Mutating an antibody Fv against a cupin domain protein

The surface this antibody covers on its target, a cupin type-2 domain-containing protein from Pseudomonadota, combines hydrophobic strands, a tyrosine-bearing stretch near the N-terminus, and a polar loop of histidines and acidic residues. The third heavy-chain loop, CDR-H3, reaches all three, while the light chain lies beside the polar loop. Every structure and binding outcome here comes from prediction, and none from measurement.

Target sequence: MRPEYGVLVCRLLEHLPKPVATGFGTSIVEVVPGGAVDLHSHHEHELWVLISGSGLFEADGQTTPVTGTMLFYIAPHQMHAIRNTDPEISLNFLSMWWD

Starting antibody: VH: EVQLVESGGGLVQPGGSLRLSCAASGFKIKYLYINWVRQAPGKGLEWVGEIESKRLGSTTHYAESVKGRFTISRDDSKNSLYLQMNSLKTEDTAVYYCARRNPVLPRGGPFKGGLDPWGQGTTVTVSS VL: DIVMTQTPLSLSVTPGQPASISCKSSQSVVDSDGNTYLNWVLQKPGQSPQRLIYEVSNRHSGVPDRFSGSGSGTDFTLKISRVEAEDVGVYYCMQLLELITFGQGTKLEIK

The predicted pose of the binder on its target:
Amino acid sequence: MRPEYGVLVCRLLEHLPKPVATGFGTSIVEVVPGGAVDLHSHHEHELWVLISGSGLFEADGQTTPVTGTMLFYIAPHQMHAIRNTDPEISLNFLSMWWD
Amino acid sequence: EVQLVESGGGLVQPGGSLRLSCAASGFKIKYLYINWVRQAPGKGLEWVGEIESKRLGSTTHYAESVKGRFTISRDDSKNSLYLQMNSLKTEDTAVYYCARRNPVLPRGGPFKGGLDPWGQGTTVTVSS
Amino acid sequence: DIVMTQTPLSLSVTPGQPASISCKSSQSVVDSDGNTYLNWVLQKPGQSPQRLIYEVSNRHSGVPDRFSGSGSGTDFTLKISRVEAEDVGVYYCMQLLELITFGQGTKLEIK
């Protein structure tokens, strides 16, 4: 897990024994208790797959509770954010992105 | 609910010192970048400085106007930040806010994002 | 340091009329991946600053669609298509690429 501004990130493909040209990137992301990923957008397609924890997902001004195992597709240029509303428990998800 | 609450403002003479506190609730300050921003009476917002997360060594950055006089520190056991202000000048008179900087994740990497939340502010008056 | 310059510094608008605020940076606020680190914040009377627009043109949740942002490179604009009484306050542009700097602020009043 790499240090960052309120999230911890582990880039999964960097840990493979040999480089693999997959056409996508992927990370495990930990949002610290009470932390957040701020509202932003980018050109890549992205999936967020909830692993554990709870919070609020926001896209295009719409807010969705994150509970249990959930998948969020983020379209190119779609505004998105996630907040960890739990002061004690981390929010963990898998991120995958591609062009 | 995430909150930041400033305290410790007051009246101080030029050349004096004052320490402001910023107490966090709903998150741990050691994981995040926290900023001080001030606003002189009738004036606009002025960035004062930033402390980085503990995992990045708690590195601090300051505006040129306060460099060498102000010091940002963190007490993780109290979940609090401090702004130590020395050699105060009348132009340091302002409302002082603390604000949390959140990340964004383009291409799975963390970058600096905007400020949220902001505290309510604490007033410092430097006058003889 | 990146200097942010706002014009006008004060604006008095009849309700229902448009308003426009300009912000110019002393250097590009675009990073190497093409992200533009230009936000707008609003400080209503007696309140702490609050988020309004991020990355030039994107409204934060709860911001009315009468607010719009535009611009590129070093020149940016915030527009309010139809000013309402609740819009009074001071508007700041801010850059987030190199530390943080704010524009001087533009005070919006209803006349």

Antibody residues are marked VH or VL and numbered sequentially along each chain, not by an antibody scheme. Residues with no chain label belong to the target. Each design is compared with the parent sequence, the best one up to that point.

1. With isoleucine in place of VH Pro106, in CDR-H3, the antibody is predicted to bind better. The proline only grazes His40 and His42 in the target's polar loop, whereas isoleucine packs against His42. Its branched side chain probably offers the histidine ring more nonpolar surface. This mutation is carried forward.

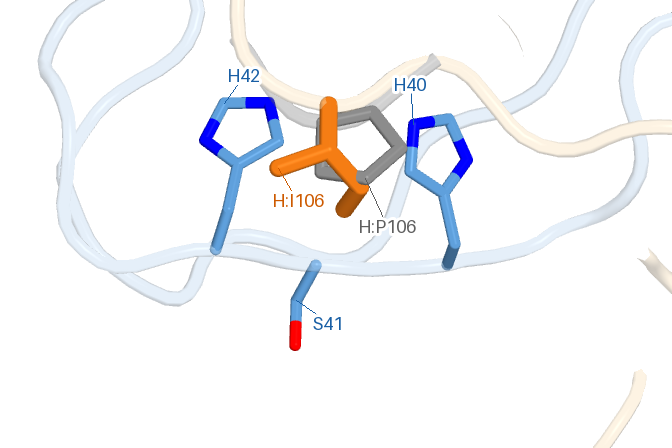
Isoleucine (new side chain, orange) in place of VH Pro106 (old, gray), with target His40, Ser41 and His42 (blue). In every panel, a dashed line is a polar contact in that particular model; the text follows the consensus of the predictions, so the two can differ.

2. Threonine in place of VH Arg107 makes predicted affinity much lower. This CDR-H3 arginine forms a salt bridge with Glu44, lies against Trp97 and hydrogen bonds through its backbone to Arg11. The variant cannot be placed reliably on the target. Short and uncharged, threonine presumably lacks both the reach and the attraction for Glu44.

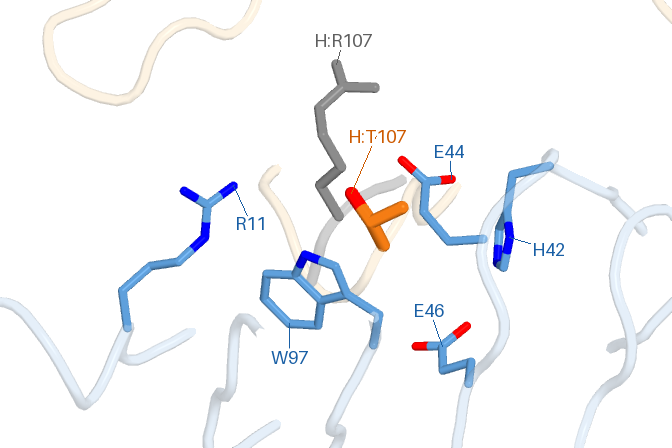
Threonine in place of VH Arg107, near target Arg11, Glu44 and Trp97.

3. A design with leucine in place of VH Val104 is predicted to bind far worse. Either side chain rests on Asp38 and His40, but the surrounding contacts shift. VH Arg100 trades its hydrogen bond to the Gly34 backbone for a salt bridge with Asp38, VH Pro103 exchanges packing on Val7 for Asp38, and VH Tyr31 takes over from VH Phe27 against Gly34. One extra carbon seems enough to disturb a close fit.

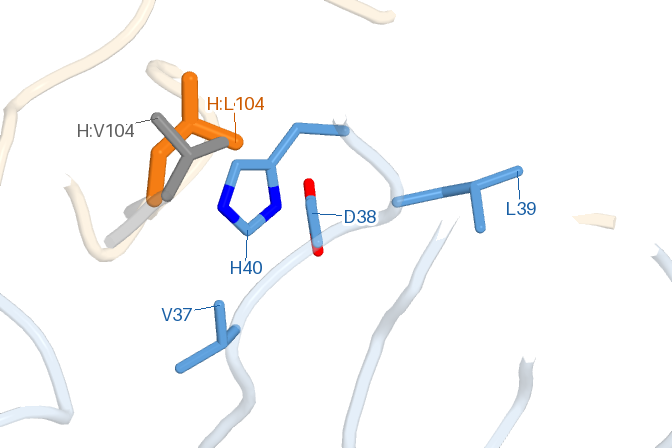
Leucine in place of VH Val104, beside target Val37 through His40.

4. Predicted affinity is far lower with arginine in place of VH Gly113, late in CDR-H3. The glycine sits just within reach of Asp38, and the variant has no dependable binding pose. A positive charge near an aspartate looks attractive, but there may be no room for it, or the loop may need glycine's backbone freedom.

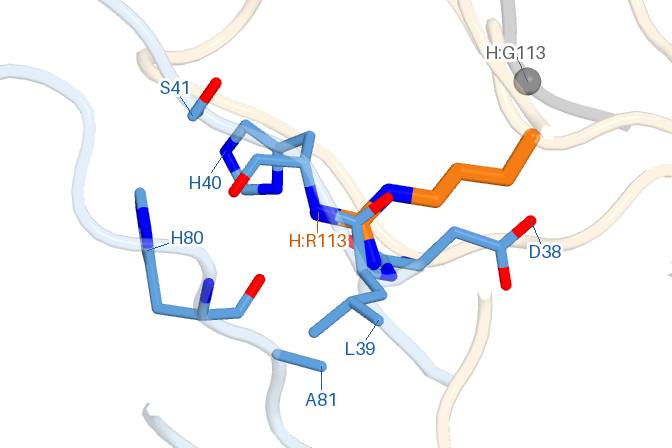
Arginine in place of VH Gly113, with the variant laid onto the parent's pose near target Asp38, Leu39 and His40.

5. Alanine in place of VH Arg55, in CDR-H2, gives a design predicted to bind much worse. The arginine lies against Leu8 on a target strand, and without it the binding position becomes uncertain. Arginine's long carbon stem can cover a hydrophobic neighbor as a methyl group cannot, though this contact hardly explains so large a loss.

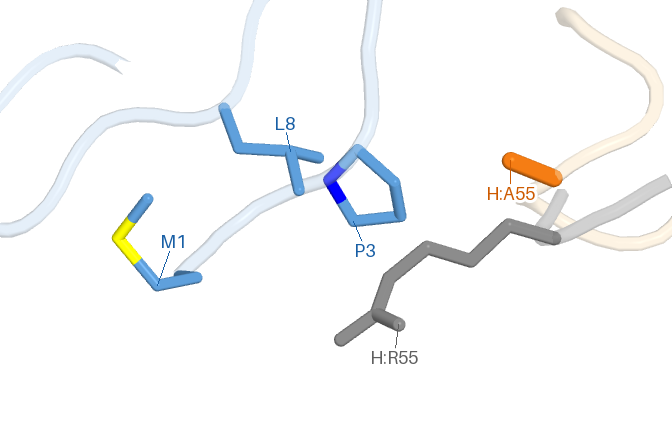
Alanine in place of VH Arg55, with target Met1, Pro3 and Leu8.

6. With aspartate in place of VH Leu105, predicted affinity is much lower. This CDR-H3 leucine nestles among Val29, Val37, Trp48 and Phe93 on the target's strands, while its backbone hydrogen bonds to His40. No trustworthy pose emerges for the variant. Burying a carboxylate here would probably strip away its water and offer little in return.

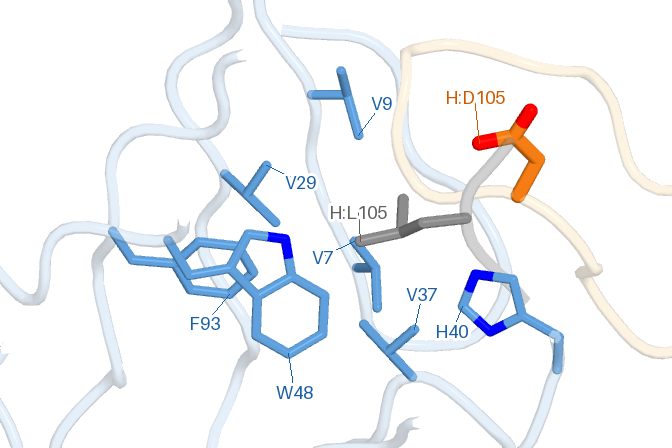
Aspartate in place of VH Leu105, among target Val29, Val37, Trp48 and Phe93.

7. Phenylalanine in place of VH Tyr31, in CDR-H1, leaves predicted affinity about the same. Both rings lie against Val32 and Pro33, suggesting that the ring makes the contact and the hydroxyl adds little. The parent sequence keeps its tyrosine.

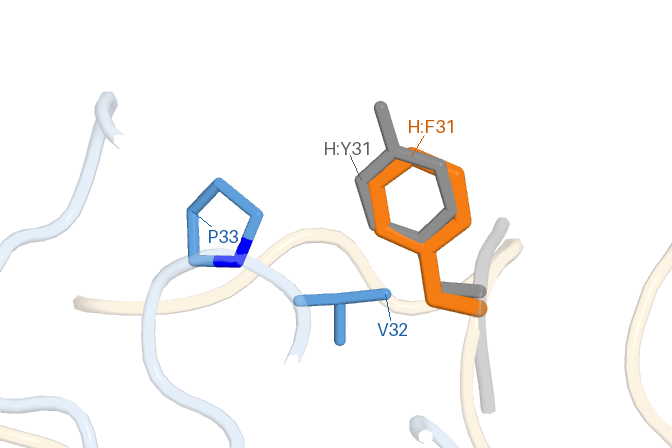
Phenylalanine in place of VH Tyr31, beside target Val32 and Pro33.

8. This design combines isoleucine in place of VH Leu56 with glutamate in place of VH Pro103, and is predicted to bind far worse. The CDR-H2 leucine only brushes Pro3. The CDR-H3 proline packs against Tyr5 and Val7 and shares a backbone hydrogen bond with Asp38. The variant's placement is unresolved. A charge in the proline's largely nonpolar surroundings is a plausible cause, but the two mutations are not tested apart.

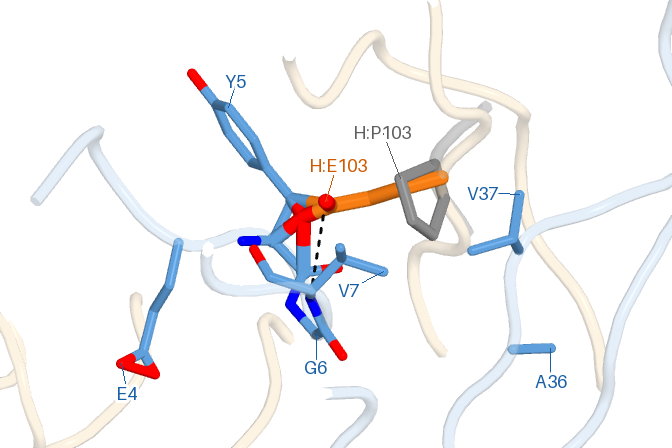
Glutamate in place of VH Pro103, near target Tyr5, Val7 and Val37.

9. Arginine in place of VH Lys28, together with glutamine in place of VH Lys112, lowers predicted affinity. The first lysine, in CDR-H1, forms a salt bridge with Glu88, and the second, in CDR-H3, leans on Tyr5. Neither replacement holds a lasting contact, even though arginine keeps the charge. VL Asp33 gains a salt bridge with Arg11, but VH Gly108 loses its hydrogen bond to Ser27, VL Ser61 its bond to Glu58, and VL Asn58 its packing on Met79. Either mutation could be responsible.

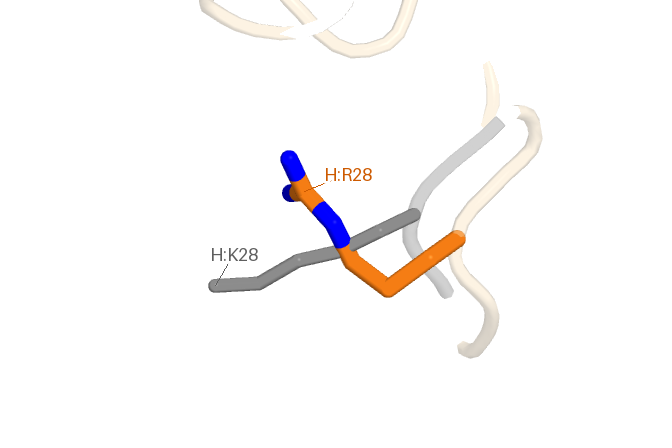
Arginine in place of VH Lys28, with the parent laid onto the new pose and no target residue close enough to draw.

10. With glutamate in place of VH Gly113, the antibody is predicted to bind much worse. Glycine's slight contact with Asp38 gives way to a complex that cannot be modelled with confidence. Repulsion from the aspartate may contribute, but arginine also fares badly here, so crowding or lost backbone freedom better fits both results.

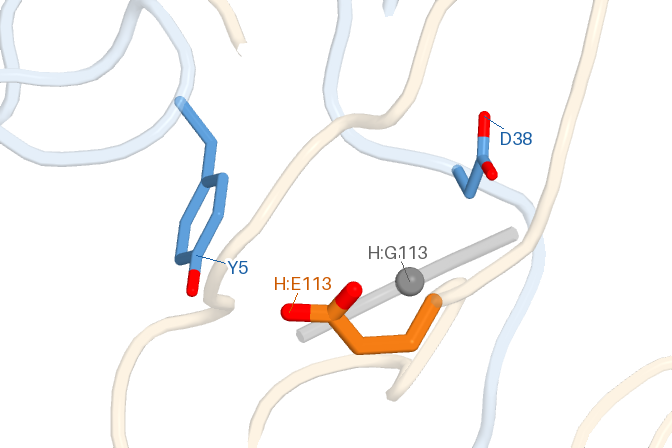
Glutamate in place of VH Gly113, with the variant laid onto the parent's pose near target Tyr5 and Asp38.

11. Lysine in place of VH Asn102 brings far lower predicted affinity. The asparagine, in CDR-H3, sits against Asp38, and the lysine variant finds no convincing pose. Again, a positive charge beside this aspartate does not help. The site may need a compact side chain, and Asp38 already pairs with VL Arg51 in the starting antibody.

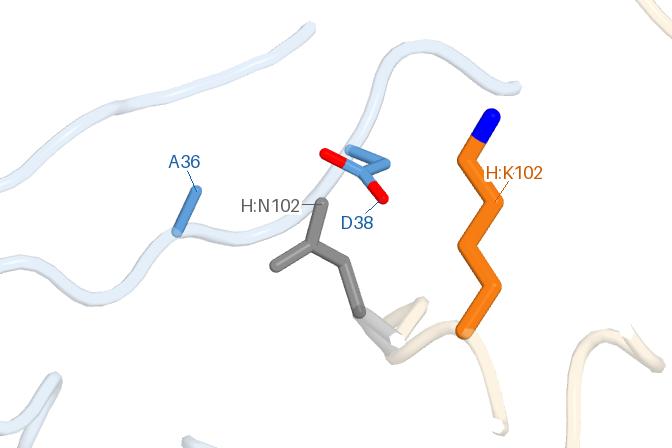
Lysine in place of VH Asn102, with target Ala36 and Asp38.

12. The design with serine in place of VH Leu32, in CDR-H1, is predicted to bind worse. Leucine only skims Tyr5 and Gly6, and serine makes no consistent contact. Farther away, VH Phe27 and VH Arg100 both let go of Gly34, and VH Arg107 loses its backbone bond to Arg11. The leucine's bulk may therefore help hold the neighboring loops in position.

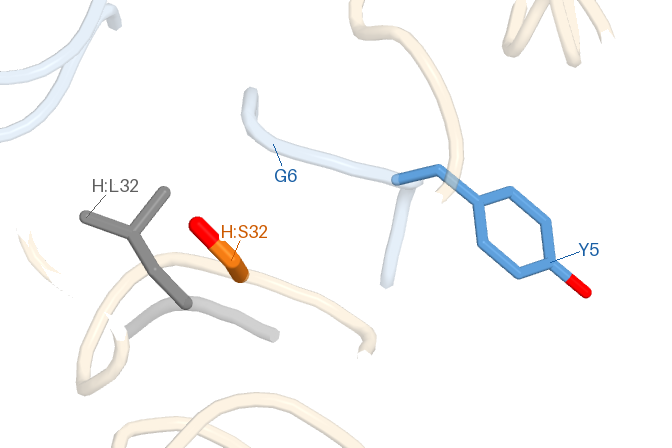
Serine in place of VH Leu32, near target Tyr5 and Gly6.

13. With arginine in place of VH Phe111 and tryptophan in place of VL Ser61, predicted affinity is higher. The CDR-H3 position has only a glancing contact with Tyr5, before and after. In CDR-L2, the serine hydrogen bonds to Glu58; tryptophan does too, and also spreads across Leu39, Glu58, Ala59 and Gly61 of the target. The broad ring's added packing is a likely explanation, although neither mutation is tested alone. Both enter the parent sequence.

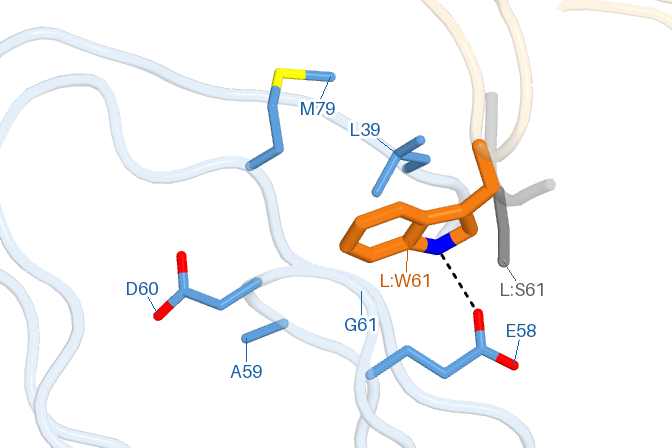
Tryptophan in place of VL Ser61, with target Leu39, Glu58, Ala59 and Gly61.

14. Threonine in place of VH Val104 and tryptophan in place of VH Pro110 yield a design predicted to bind far worse. In the parent's CDR-H3, the valine rests on Asp38 and His40, and the proline fits against Glu4, Val7 and Val9. The variant has no well-defined position on the target. Threonine adds polarity, while tryptophan adds bulk and removes a backbone constraint, and either could spoil the fit.

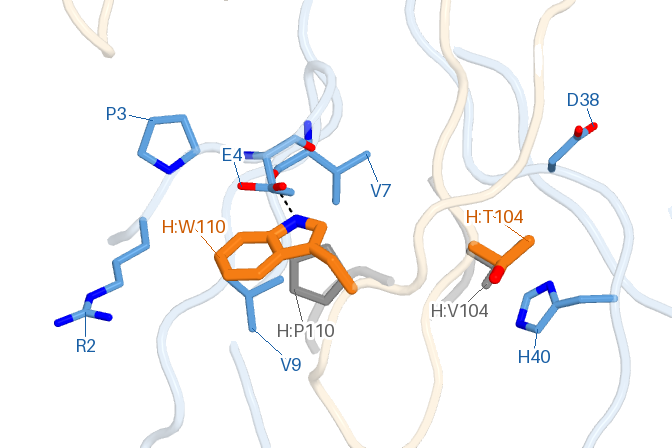
Tryptophan in place of VH Pro110 and threonine in place of VH Val104, with target Glu4, Val7, Val9, Asp38 and His40.

15. Predicted affinity is essentially unchanged with glutamate in place of VH Tyr33, in CDR-H1. The tyrosine packs against Tyr5, while glutamate has no stable partner. Elsewhere, VH Arg55 gains a salt bridge with Glu30 and VH Leu105 gains contact with Trp48. Meanwhile VH Pro103 leaves Val7, and the hydrogen bonds from VH Arg107 to Arg11 and VL Trp61 to Glu58 disappear. Gains and losses may cancel, and the mutation is not kept.

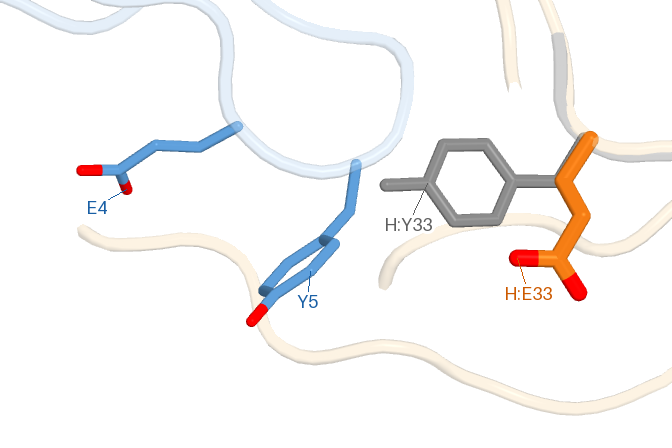
Glutamate in place of VH Tyr33, beside target Glu4 and Tyr5.

16. Phenylalanine in place of VH Tyr31, now in the updated parent sequence, is predicted to bind about as well. The ring again meets Val32 and Pro33 with or without its hydroxyl, supporting the reading of design 7. Tyrosine stays.

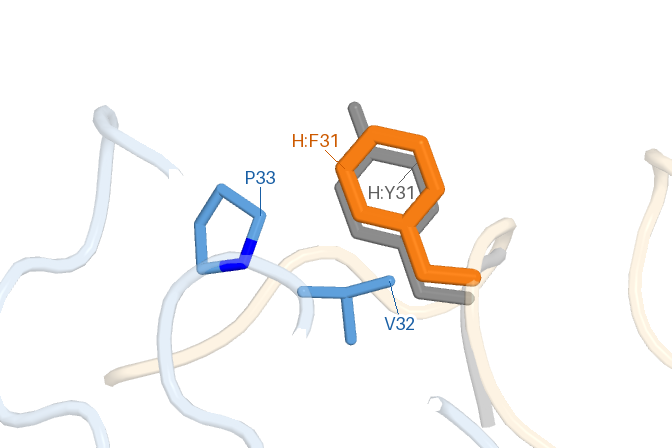
Phenylalanine in place of VH Tyr31, with target Val32 and Pro33.

17. Alanine in place of both VH Gly26 and VH Pro103 leaves predicted affinity much the same. The CDR-H1 position remains at the fringe of Gly34 and Pro87. In CDR-H3, alanine preserves proline's packing on Tyr5 and Val7 and its backbone bond with Asp38, so a small nonpolar residue may suffice. VH Arg101 picks up Tyr5, VH Leu105 exchanges Val37 for Trp48, and VL Trp61 loses its hold on Glu58. Neither mutation is retained.

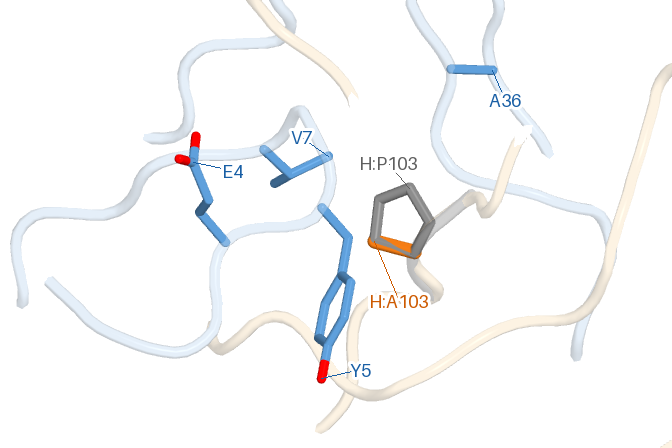
Alanine in place of VH Pro103, near target Glu4, Tyr5, Val7 and Ala36.

18. A design with phenylalanine in place of VH Arg107 and tyrosine in place of VL Arg59 is predicted to bind much worse. Phenylalanine still lies against Glu44 and Trp97, but the salt bridge to Glu44 and the backbone bond to Arg11 are gone. The CDR-L2 position stays in marginal contact with Leu39 and Met79. VH Arg101 gains Tyr5, and VL Trp61 parts from Glu58. Together with design 2, this suggests that packing cannot replace the VH arginine's charge, though the VL mutation may contribute.

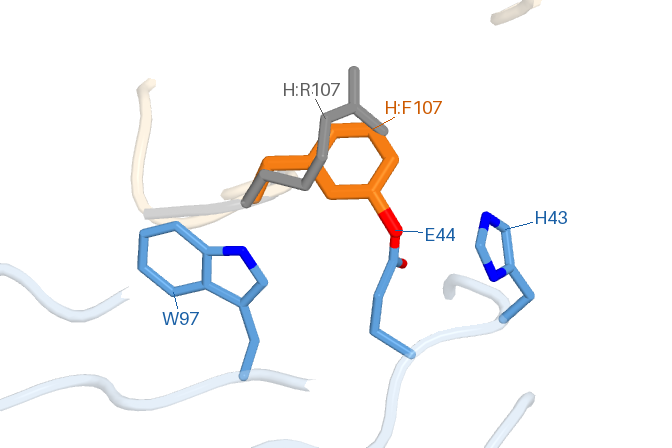
Phenylalanine in place of VH Arg107, with target His43, Glu44 and Trp97.

The best overall is design 13, which carries isoleucine in place of VH Pro106, arginine in place of VH Phe111 and tryptophan in place of VL Ser61. It is predicted to bind far better than the starting antibody, and its interface is modelled with moderate confidence.

Final antibody: VH: EVQLVESGGGLVQPGGSLRLSCAASGFKIKYLYINWVRQAPGKGLEWVGEIESKRLGSTTHYAESVKGRFTISRDDSKNSLYLQMNSLKTEDTAVYYCARRNPVLIRGGPRKGGLDPWGQGTTVTVSS VL: DIVMTQTPLSLSVTPGQPASISCKSSQSVVDSDGNTYLNWVLQKPGQSPQRLIYEVSNRHWGVPDRFSGSGSGTDFTLKISRVEAEDVGVYYCMQLLELITFGQGTKLEIK

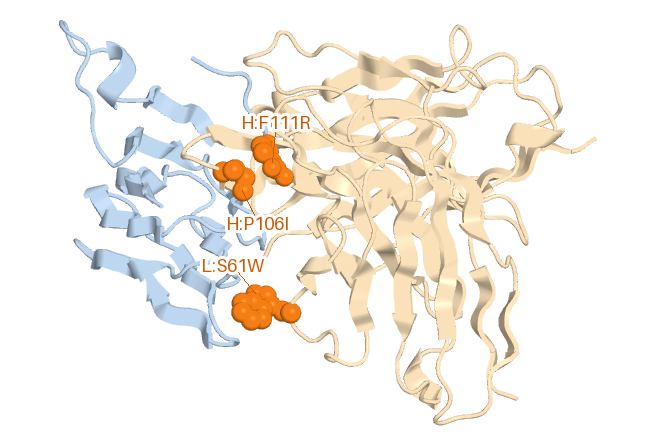
The whole final complex, with the target pale blue, the antibody pale orange and the side chains that differ from the start as orange spheres.

Against this target, the predictions favor an interface carried by CDR-H3. They prefer hydrophobic VH Leu105 among the strand residues, positively charged VH Arg107 at Glu44, and isoleucine over proline at VH 106 beside His42. Around Asp38 they favor compact residues: VH Asn102, proline or perhaps alanine at VH 103, VH Val104 and VH Gly113. Toward the edges, they favor VH Arg55, VH Leu32 and, as a pair, VL Trp61 with VH Arg111. Either tyrosine or phenylalanine serves at VH 31, and VH 33 tolerates glutamate.

The predictions argue against putting charge into the hydrophobic patch, removing the partner of Glu44, or crowding Asp38 with longer side chains, even oppositely charged ones. On the weaker evidence of paired mutations, they also favor leaving VH Lys28, VH Pro110 and VH Lys112 as they are.